# Editing a minibinder against ribosomal protein bL21

The target was large ribosomal subunit protein bL21 from *Chloroflexus aggregans*, or possibly one domain of it: MYAIIRDRGMQYRVEPGQVLTIDLLKAEPGSQIELGEVLLVGNGEQVKIGSPLVEGAVVRAEVLGEKKGEKIVVFRYRNKTRYRRRTGHRQRYTQIRISEIVA

The starting design was a 93-residue minibinder: DRKKALKEMKKFIKSGLKRLQKLLKKLKKKAKKDKKKDKDKKKKVKELENEVADFHFISTQLYEDLMENGKSEAAIKKMIKIFADYLKSILAR

The predicted pose of the binder on its target:
């Protein structure tokens, strides 16, 4: 079972037990959070796509702590749909562990 | 047969993204021409921007999953139909 979520403008594919790096969040390590913008839930061969959100779905996670990213260069190609990389410094992030997908 | 279905899926994704990006450009032009800066038009532009990004991410993830897991031709065709309905729902808004 997996989900695709949107969090603060970024999309992520998530599974229970997965460690995920997201934009920095003010939460203490060990705290529980909910990621409520669920765009899609996949379970085996069955797929629920939201319009835009899957109703009643939520992803629960535990905050693991802060992480700094690597330096990257970001540029965008108009009309080519690829996002490449962010420009220019070490971005701060939060690591989380996905505990469950409620759908 | 599986190869043909995967090629069809890839073609659909490219075409759908192109249609969505054209719609987004059209909506942005209308929002800029509005001298009163209608808040509803700005909200619709932002919503469509989010939905285009969502479509791109979702389509990429599902295509890669079909490629890597050796899904049958029937599974791929079913996924194309699901995604066609998804695209239609976005375009109807």
């Amino acid at each position: 079972m997996y989900a695709i979520i949107r969090d603060r403008g970024m999309q992520y594919r998530v599974e229970p037990g997965q460690v995920l790096t997201i934009d920095l969040l003010k939460a203490e390590p060990g705290s529980q959070i909910e990621l409520g913008e669920v765009l899609l839930v996949g379970n085996g061969e069955q797929v629920k796509i939201g319009s835009p959100l899957v109703e009643g779905a939520v992803v629960r996670a535990e905050v693991l702590g802060e992480k700094k990213g690597e330096k990257i260069v970001v540029f965008r190609y108009r009309n080519k749909t690829r996002y490449r990389r962010r420009t220019g410094h070490r971005q701060r992030y939060t690591q989380i562990r996905i505990s469950e997908i409620v759908a | 047969d599986r190869k043909k279905a995967l090629k069809e899926m890839k073609k659909f994704i490219k075409s759908g993204l192109k249609r969505l990006q054209k719609l987004l450009k059209k909506l942005k032009k209308k929002a800029k021409k509005d001298k009163k800066k209608d808040k509803d038009k700005k909200k619709k532009v932002k919503e469509l921007e989010n939905e285009v990004a969502d479509f791109h991410f979702i389509s990429t993830q599902l295509y890669e999953d079909l490629m890597e897991n050796g899904k049958s031709e029937a599974a791929i065709k079913k996924m194309i139909k699901i995604f066609a309905d998804y695209l239609k729902s976005i375009l109807a808004r």

The site on the target comprised the strand residues Tyr2, Ile4, Arg6, Gln11, Tyr12, Arg13, Leu39, Leu40, Val47 and Ile49, with the loop residues Gly9, Gly44, Glu45, Gly50, Ser51 and Pro52. The binder met it mainly through its second and third helices. All structures and binding effects described here were predicted by computation, and none was measured. Each variant was built on, and compared with, the best design up to that point, called the working design.

## p.Gln21Trp/p.Asp54Val/p.Phe57Leu

This variant had far lower predicted affinity than the starting design. In the binder's second helix, Asp54 had formed a salt bridge with target Arg6, hydrogen-bonded to Gln11 and rested against Leu39, while Phe57 had covered target Ile4, Gln11 and Tyr12. Valine cannot make those polar bonds, and leucine lacks the broad ring. Binder Gln21 had made no lasting contact. The variant could not be placed reliably on the target.

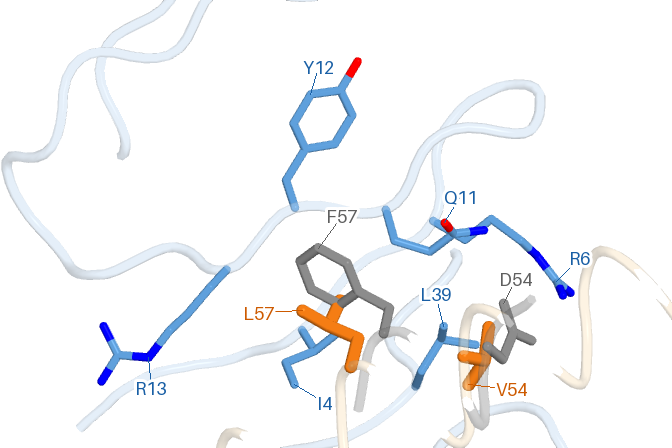
Binder edits p.Phe57Leu and p.Asp54Val near target Ile4, Arg6, Gln11 and Tyr12, with old side chains in gray, new ones in orange and target residues in blue. Each close-up shows one of several predicted models, with close polar atoms joined by dashes; the text follows the consensus of the predictions, so the two can differ.

## p.Asp54Gln/p.Leu62Asn

The model indicated severely impaired binding for this pair, and its placement was uncertain. Glutamine at binder position 54 removed the charge that had complemented target Arg6. Asparagine put a polar group where binder Leu62 had grazed target Tyr2 and Leu40. Either edit could have been responsible.

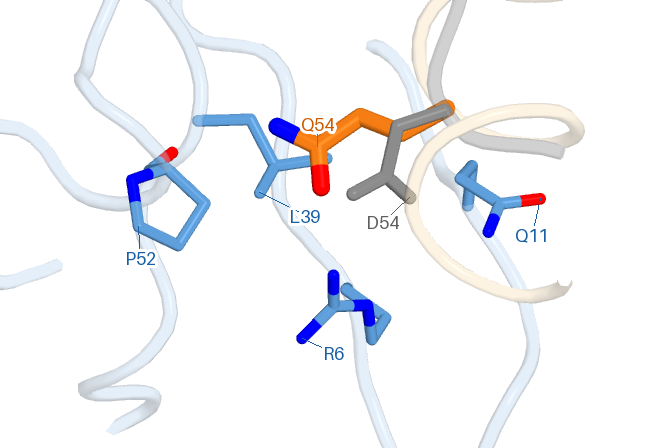
Edit p.Asp54Gln, laid onto the earlier design's pose, near target Arg6, Gln11 and Leu39.

## p.Leu62Trp/p.Phe83Glu

Predicted recognition of the target was much poorer in this variant, which found no dependable binding mode. Phe83, in the binder's third helix, had lain against target Ile49, a hydrophobic surface that offers no partner for a carboxylate. Tryptophan at binder position 62 may also have crowded target Tyr2 and Leu40.

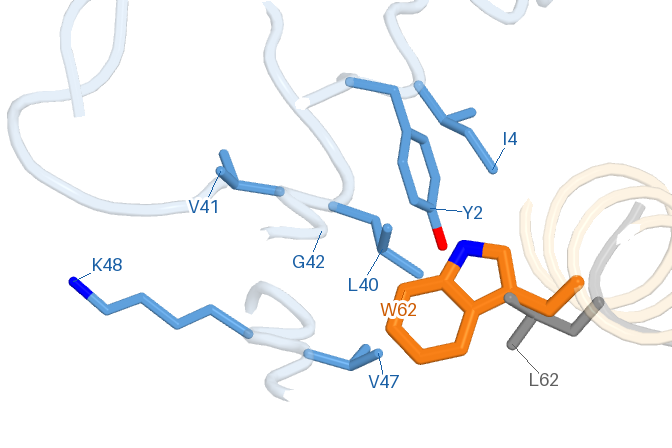
Edit p.Leu62Trp, laid onto the earlier design's pose, near target Tyr2, Leu40 and Val47.

## p.Ala53Thr/p.Asp54Trp

These edits sharply decreased predicted affinity and left the complex ill-defined. Binder Ala53 had only brushed target Gln11. Beside it, a bulky neutral indole replaced the small acid that had engaged target Arg6 and Gln11, which seemed the likelier source of the loss.

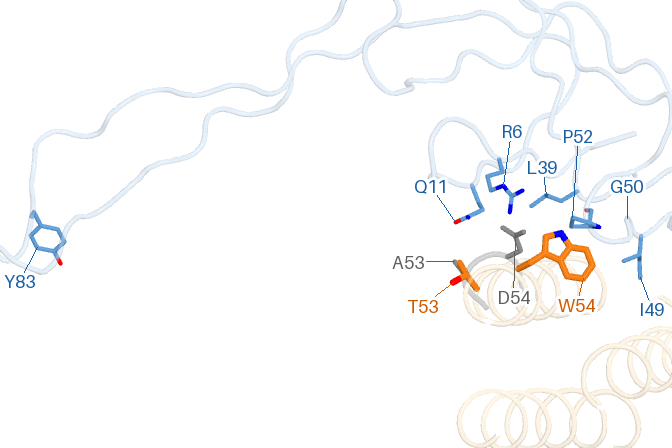
Edits p.Asp54Trp and p.Ala53Thr near target Arg6, Gln11 and Leu39.

## p.Leu17Phe/p.Tyr86Arg

Modelled binding was impaired in this variant. Binder Tyr86 had leaned on target Ile49, whereas arginine hydrogen-bonded to the backbone of target Gly50. That bond apparently did not repay the lost aromatic packing, even with binder Leu62 now reaching target Val47. Binder position 17 had no stable contact before or after.

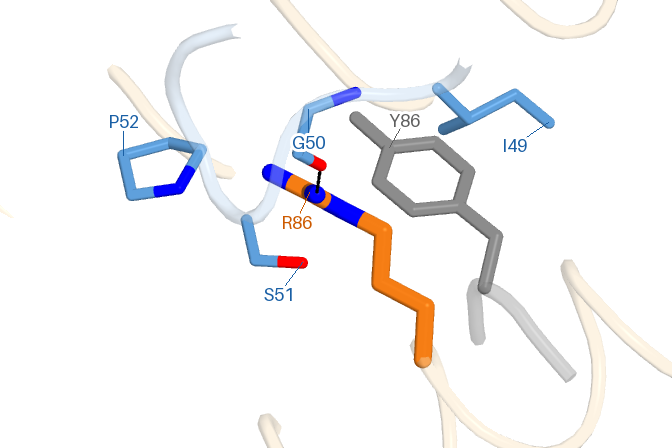
Edit p.Tyr86Arg near target Ile49 and Gly50.

## p.Phe57Glu/p.Gln61Gly/p.Ile82Leu

Recognition was predicted to be far poorer with these edits, and no trustworthy pose emerged. Binder Phe57 and Gln61 had both covered target Ile4, with Gln61 also touching Arg13. Glutamate and glycine probably stripped away that cover, and glycine tends to destabilize helices. The exchange of binder Ile82, which had contacted target Ile49, was more conservative.

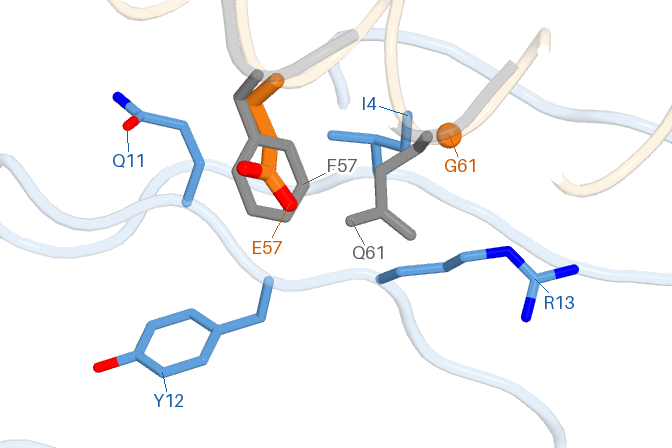
Edits p.Phe57Glu and p.Gln61Gly near target Ile4, Gln11, Tyr12 and Arg13.

## p.Asn50Gln/p.Asp65Glu

Predicted affinity increased with this pair, and the variant became the working design. Each edit lengthened a side chain of the second helix by one methylene. Binder Gln50 kept asparagine's contact with target Arg6 and added a hydrogen bond to the Gly9 backbone. Binder Glu65 packed against and hydrogen-bonded to target Tyr2, where aspartate had held no stable contact. Extra reach plausibly helped, although the two contributions were not separated.

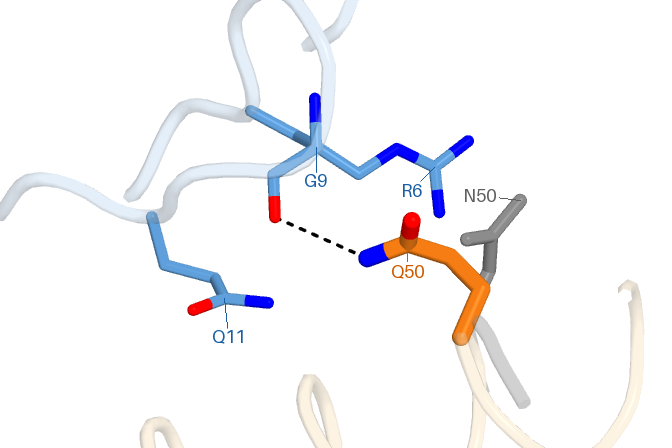
Edit p.Asn50Gln near target Arg6, Gly9 and Gln11.

## p.Gln50Val/p.Tyr86Asp

The model gave greatly impaired binding for this variant and could not settle its position. Valine could not reproduce the hydrogen bond from binder Gln50 to target Gly9. Aspartate at binder position 86 substituted a short charged group for the ring against target Ile49.

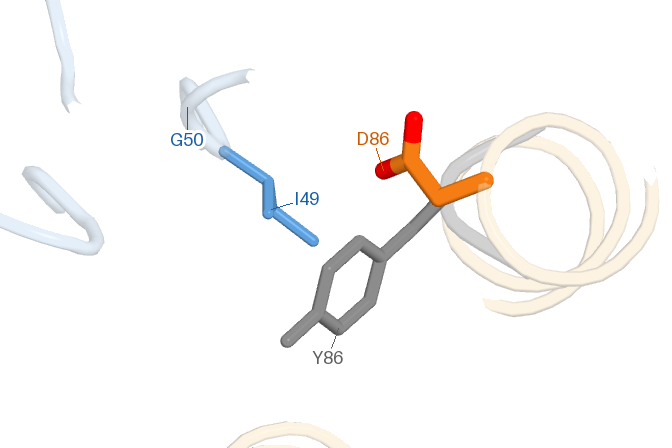
Edit p.Tyr86Asp, laid onto the earlier design's pose, near target Ile49 and Gly50.

## p.Lys71Phe/p.Ala92Ser

Predicted recognition was better in this variant, and both edits were carried forward. In a binder loop, Lys71 had scarcely met target Gly44 and Glu45, but phenylalanine lay against both. Glycine leaves its backbone exposed, which can suit a flat ring. Binder position 92 made no lasting contact, so Phe71 was the likelier contributor. Elsewhere, binder Leu62 reached target Val47, binder Ala75 met target Glu45, and binder Glu65 traded its hydrogen bond to target Tyr2 for a salt bridge with Arg13.

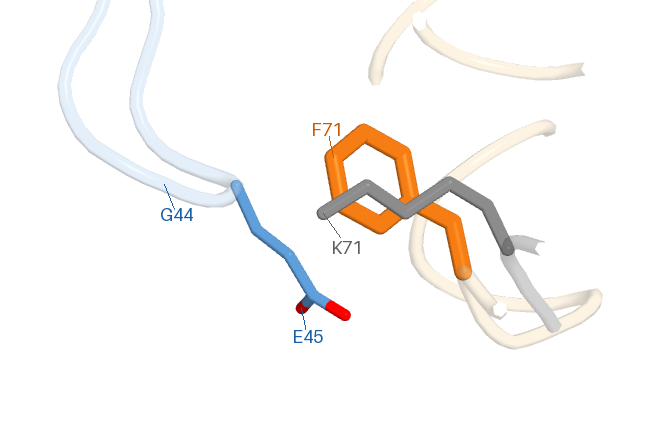
Edit p.Lys71Phe near target Gly44 and Glu45.

## p.Phe57Val/p.Glu65Asp

Computed affinity fell steeply relative to the working design. Valine at binder position 57 retained target Gln11 but lost Ile4 and Tyr12, and binder Gln50 lost its bond to target Gly9. Binder Asp65 still paired with target Arg13 and also hydrogen-bonded to Tyr2, which pointed to the missing ring as the main cost.

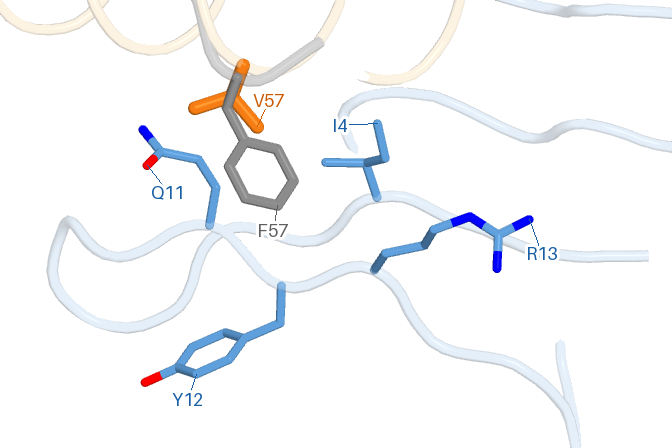
Edit p.Phe57Val near target Ile4, Gln11 and Tyr12.

## p.Phe57Ile/p.Ala75Val

The prediction for this pair was markedly impaired binding. Like valine, isoleucine at binder position 57 held only target Gln11. Binder Ile58 also left target Ile4, and the bond from binder Gln50 to target Gly9 disappeared. Binder Val75 touched target Glu45 as alanine had. Hydrophobicity alone thus seemed insufficient at position 57.

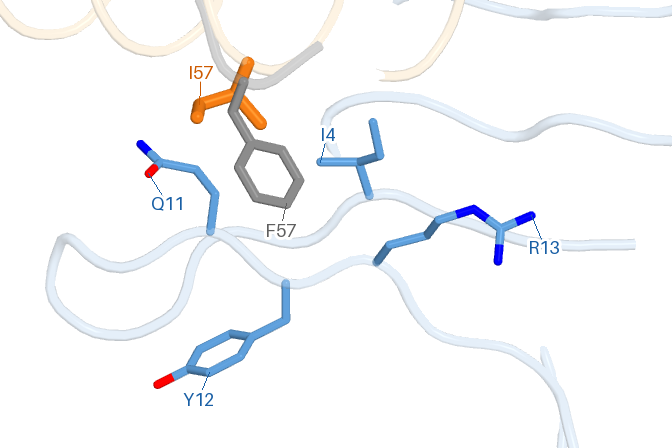
Edit p.Phe57Ile near target Ile4, Gln11 and Tyr12.

## p.Gln21Glu/p.Lys36Gly

Predicted recognition remained essentially intact, and the working design was kept. Neither binder position, one in the first helix and one in a loop, engaged the target consistently before or after editing.

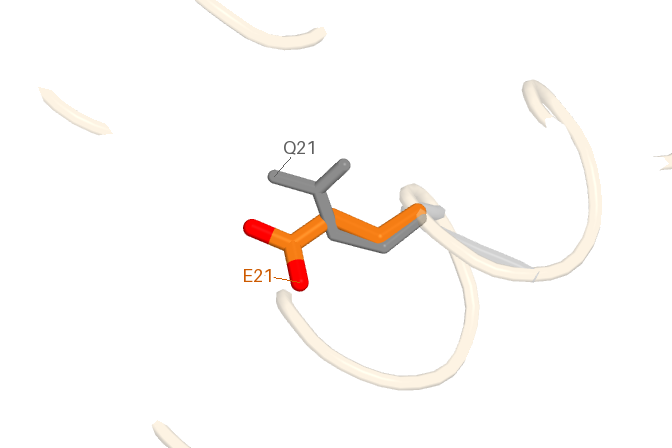
Edit p.Gln21Glu, with no target residue close enough to be drawn.

## p.Asp54Ser/p.Ala75Ile/p.Phe83Met

This variant decreased predicted affinity. Binder Ser54 hydrogen-bonded to target Arg6 and Gln11 but lacked the salt bridge and the Leu39 contact. Binder Met83 only skimmed target Ile49, while binder Ile75 stayed on target Glu45. Binder Gln50 and Leu62 also lost contacts. The decline was milder than in earlier variants at position 54, perhaps because serine preserved hydrogen bonds to both polar partners.

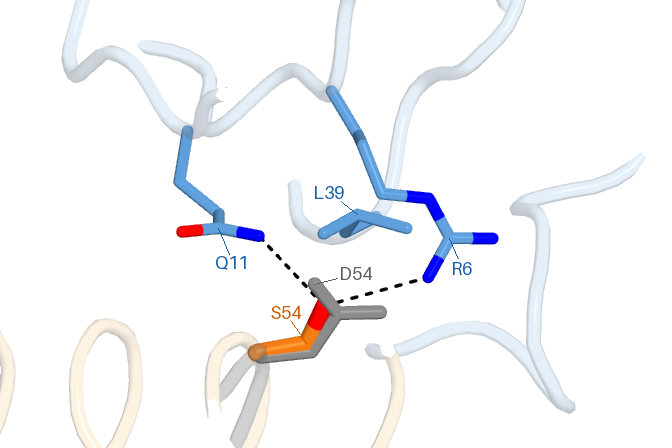
Edit p.Asp54Ser near target Arg6, Gln11 and Leu39.

## p.Gln50Leu/p.Glu65Trp/p.Ile82Leu

Modelled binding was heavily impaired here. Binder Leu50 lost the hydrogen bond to target Gly9 and only grazed Arg6. Binder Trp65 contacted target Tyr2 and Gly44 but gave up the Arg13 salt bridge. Binder Leu82 added target Val47 to its Ile49 contact, although binder Leu62 left Val47. The lost polar interactions probably outweighed the new packing.

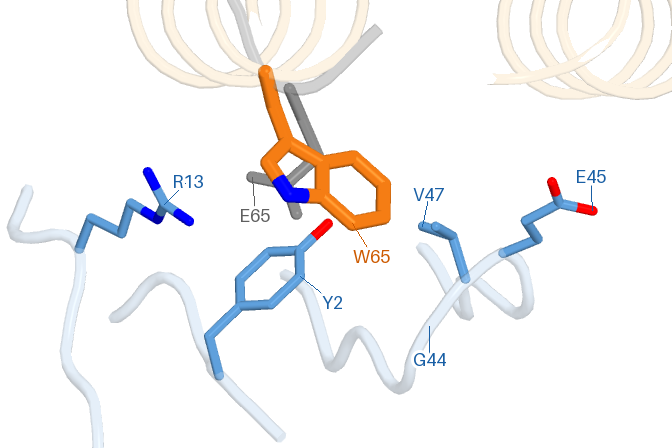
Edit p.Glu65Trp near target Tyr2, Arg13 and Gly44.

## p.Asp54Asn/p.Ala75His

Predicted recognition was considerably poorer in this variant. Binder Asn54 kept the interactions with target Gln11 and Leu39 but lost the Arg6 salt bridge. Because asparagine closely matches aspartate in shape, this suggested that the charge mattered. However, binder His75, still against target Glu45, may have shared the cost, and contacts from binder Gln50, Ile58 and Leu62 were also lost.

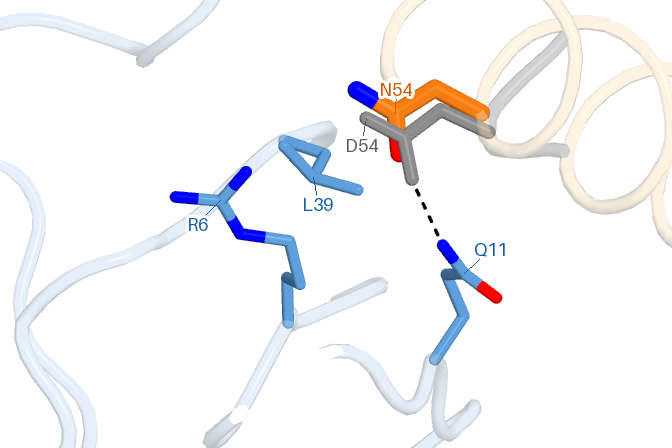
Edit p.Asp54Asn near target Arg6, Gln11 and Leu39.

## p.Gln50Leu/p.Gln61Leu/p.Tyr86His

These edits lowered predicted affinity by a wide margin. Binder Leu50 touched target Arg6 but again could not bond to Gly9. Binder Leu61 preserved the contacts with target Ile4 and Arg13, and binder His86 kept target Ile49 while bonding to the Gly50 backbone. Binder Leu62 shifted from target Val47 to Tyr2, which binder Glu65 left. These mixed changes did not fully explain the size of the loss.

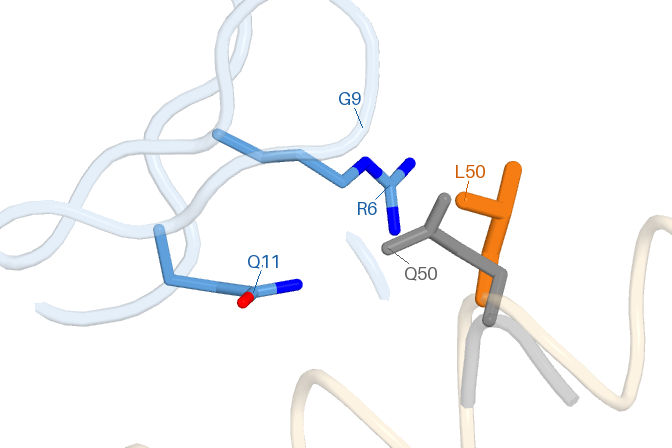
Edit p.Gln50Leu near target Arg6, Gly9 and Gln11.

## p.Ile58Ser/p.Phe71Tyr/p.Arg93Lys

The model indicated impaired binding for this combination. Binder Ile58 had packed against target Ile4 and Leu39, which the smaller, polar serine hardly reached, and binder Leu62 left target Leu40 and Val47. Binder Tyr71 kept its loop contacts and added a hydrogen bond to the target Gly44 backbone. Binder Lys93 lost arginine's faint contact with target Ser51 and Pro52. Despite some gains elsewhere, thinner hydrophobic cover probably dominated.

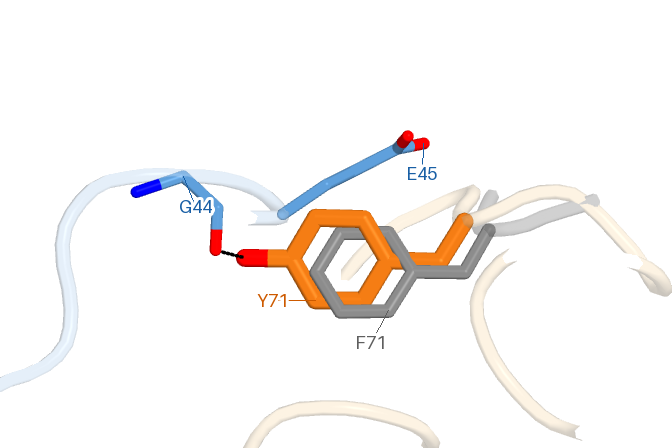
Edit p.Phe71Tyr near target Gly44 and Glu45.

## p.Gln61Val/p.Ala75Val/p.Ile82Leu

Recognition was predicted to be better in this variant, which became the working design. Binder Val61 met target Ile4 and Arg13 as glutamine had, but with a compact nonpolar group, and binder Phe57 extended its contacts to Arg13. Binder Val75 remained on target Glu45, while binder Leu82 spanned target Val47 as well as Ile49. Closer hydrophobic fit was a plausible explanation, though no edit was isolated. Val75 and Leu82 had both appeared in disfavored variants, probably burdened by the edits accompanying them.

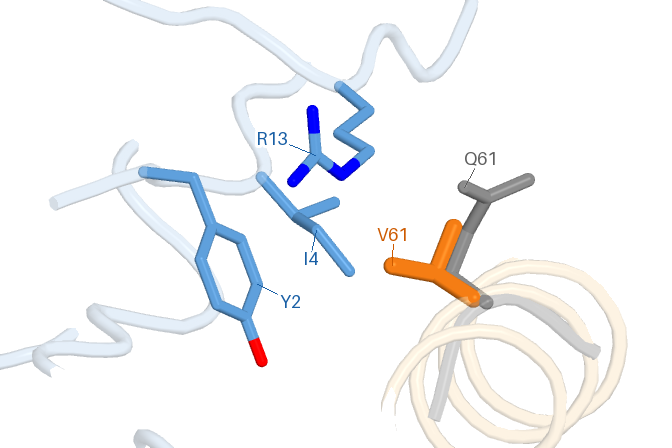
Edit p.Gln61Val near target Tyr2, Ile4 and Arg13.

## p.Gln21Glu/p.Lys28Glu

Predicted affinity roughly matched that of the working design, and the edits were not retained. Both positions lay in the binder's first helix without lasting target contacts, consistent with the added negative charge having little effect.

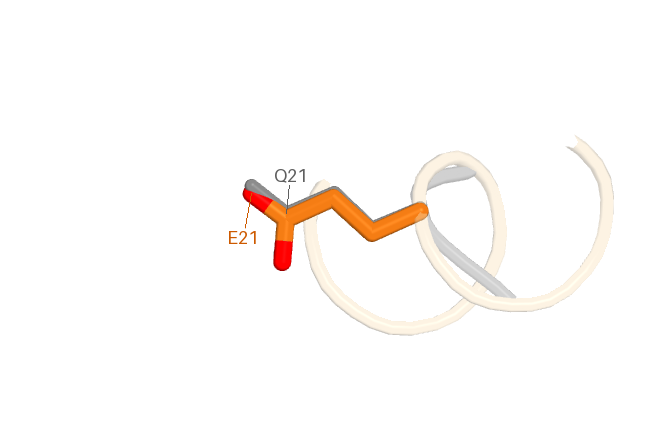
Edit p.Gln21Glu, with no target residue near enough to appear.

## The final design and the preferences of the site

The best design overall carried p.Asn50Gln/p.Gln61Val/p.Asp65Glu/p.Lys71Phe/p.Ala75Val/p.Ile82Leu/p.Ala92Ser. It had a confidently modelled interface and was predicted to bind far better than the starting design.

Its sequence was: DRKKALKEMKKFIKSGLKRLQKLLKKLKKKAKKDKKKDKDKKKKVKELEQEVADFHFISTVLYEELMENGFSEAVIKKMIKLFADYLKSILSR

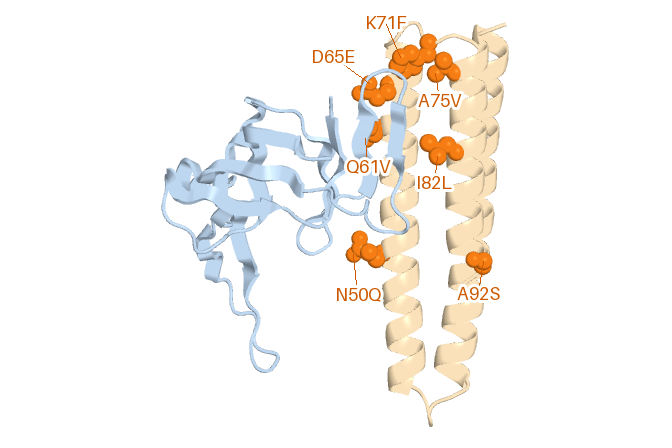
The whole final complex, with the target in pale blue, the binder in pale orange and side chains that differ from the start as orange spheres.

The predictions favored a hydrophobic core flanked by well-placed polar groups, although every preference was inferred from combined edits. In the binder's second helix, they favored an aromatic ring at position 57 over target Ile4, Gln11 and Tyr12, with aliphatic Ile58, Val61 and Leu62 covering target Ile4, Leu39, Leu40 and Val47. At one end of that core, binder Asp54 supplied a short acid for target Arg6 and Gln11, and binder Gln50 a hydrogen bond to target Gly9. At the other, an acid at binder position 65 paired with target Arg13.

Beyond that helix, the predictions favored a ring at binder position 71 against target Gly44 and Glu45, with small nonpolar Val75 and Met79 also meeting Glu45. Binder Leu82, Phe83 and Tyr86 gave target Ile49 a hydrophobic and aromatic cover.

The changes to avoid, according to these predictions, were removing the charge at binder position 54 or the ring at 57, placing aliphatic residues at 50, putting small polar residues at 58 or 62, and setting charges against target Ile49. New hydrogen bonds at the rim did not appear to compensate for lost interactions in the core.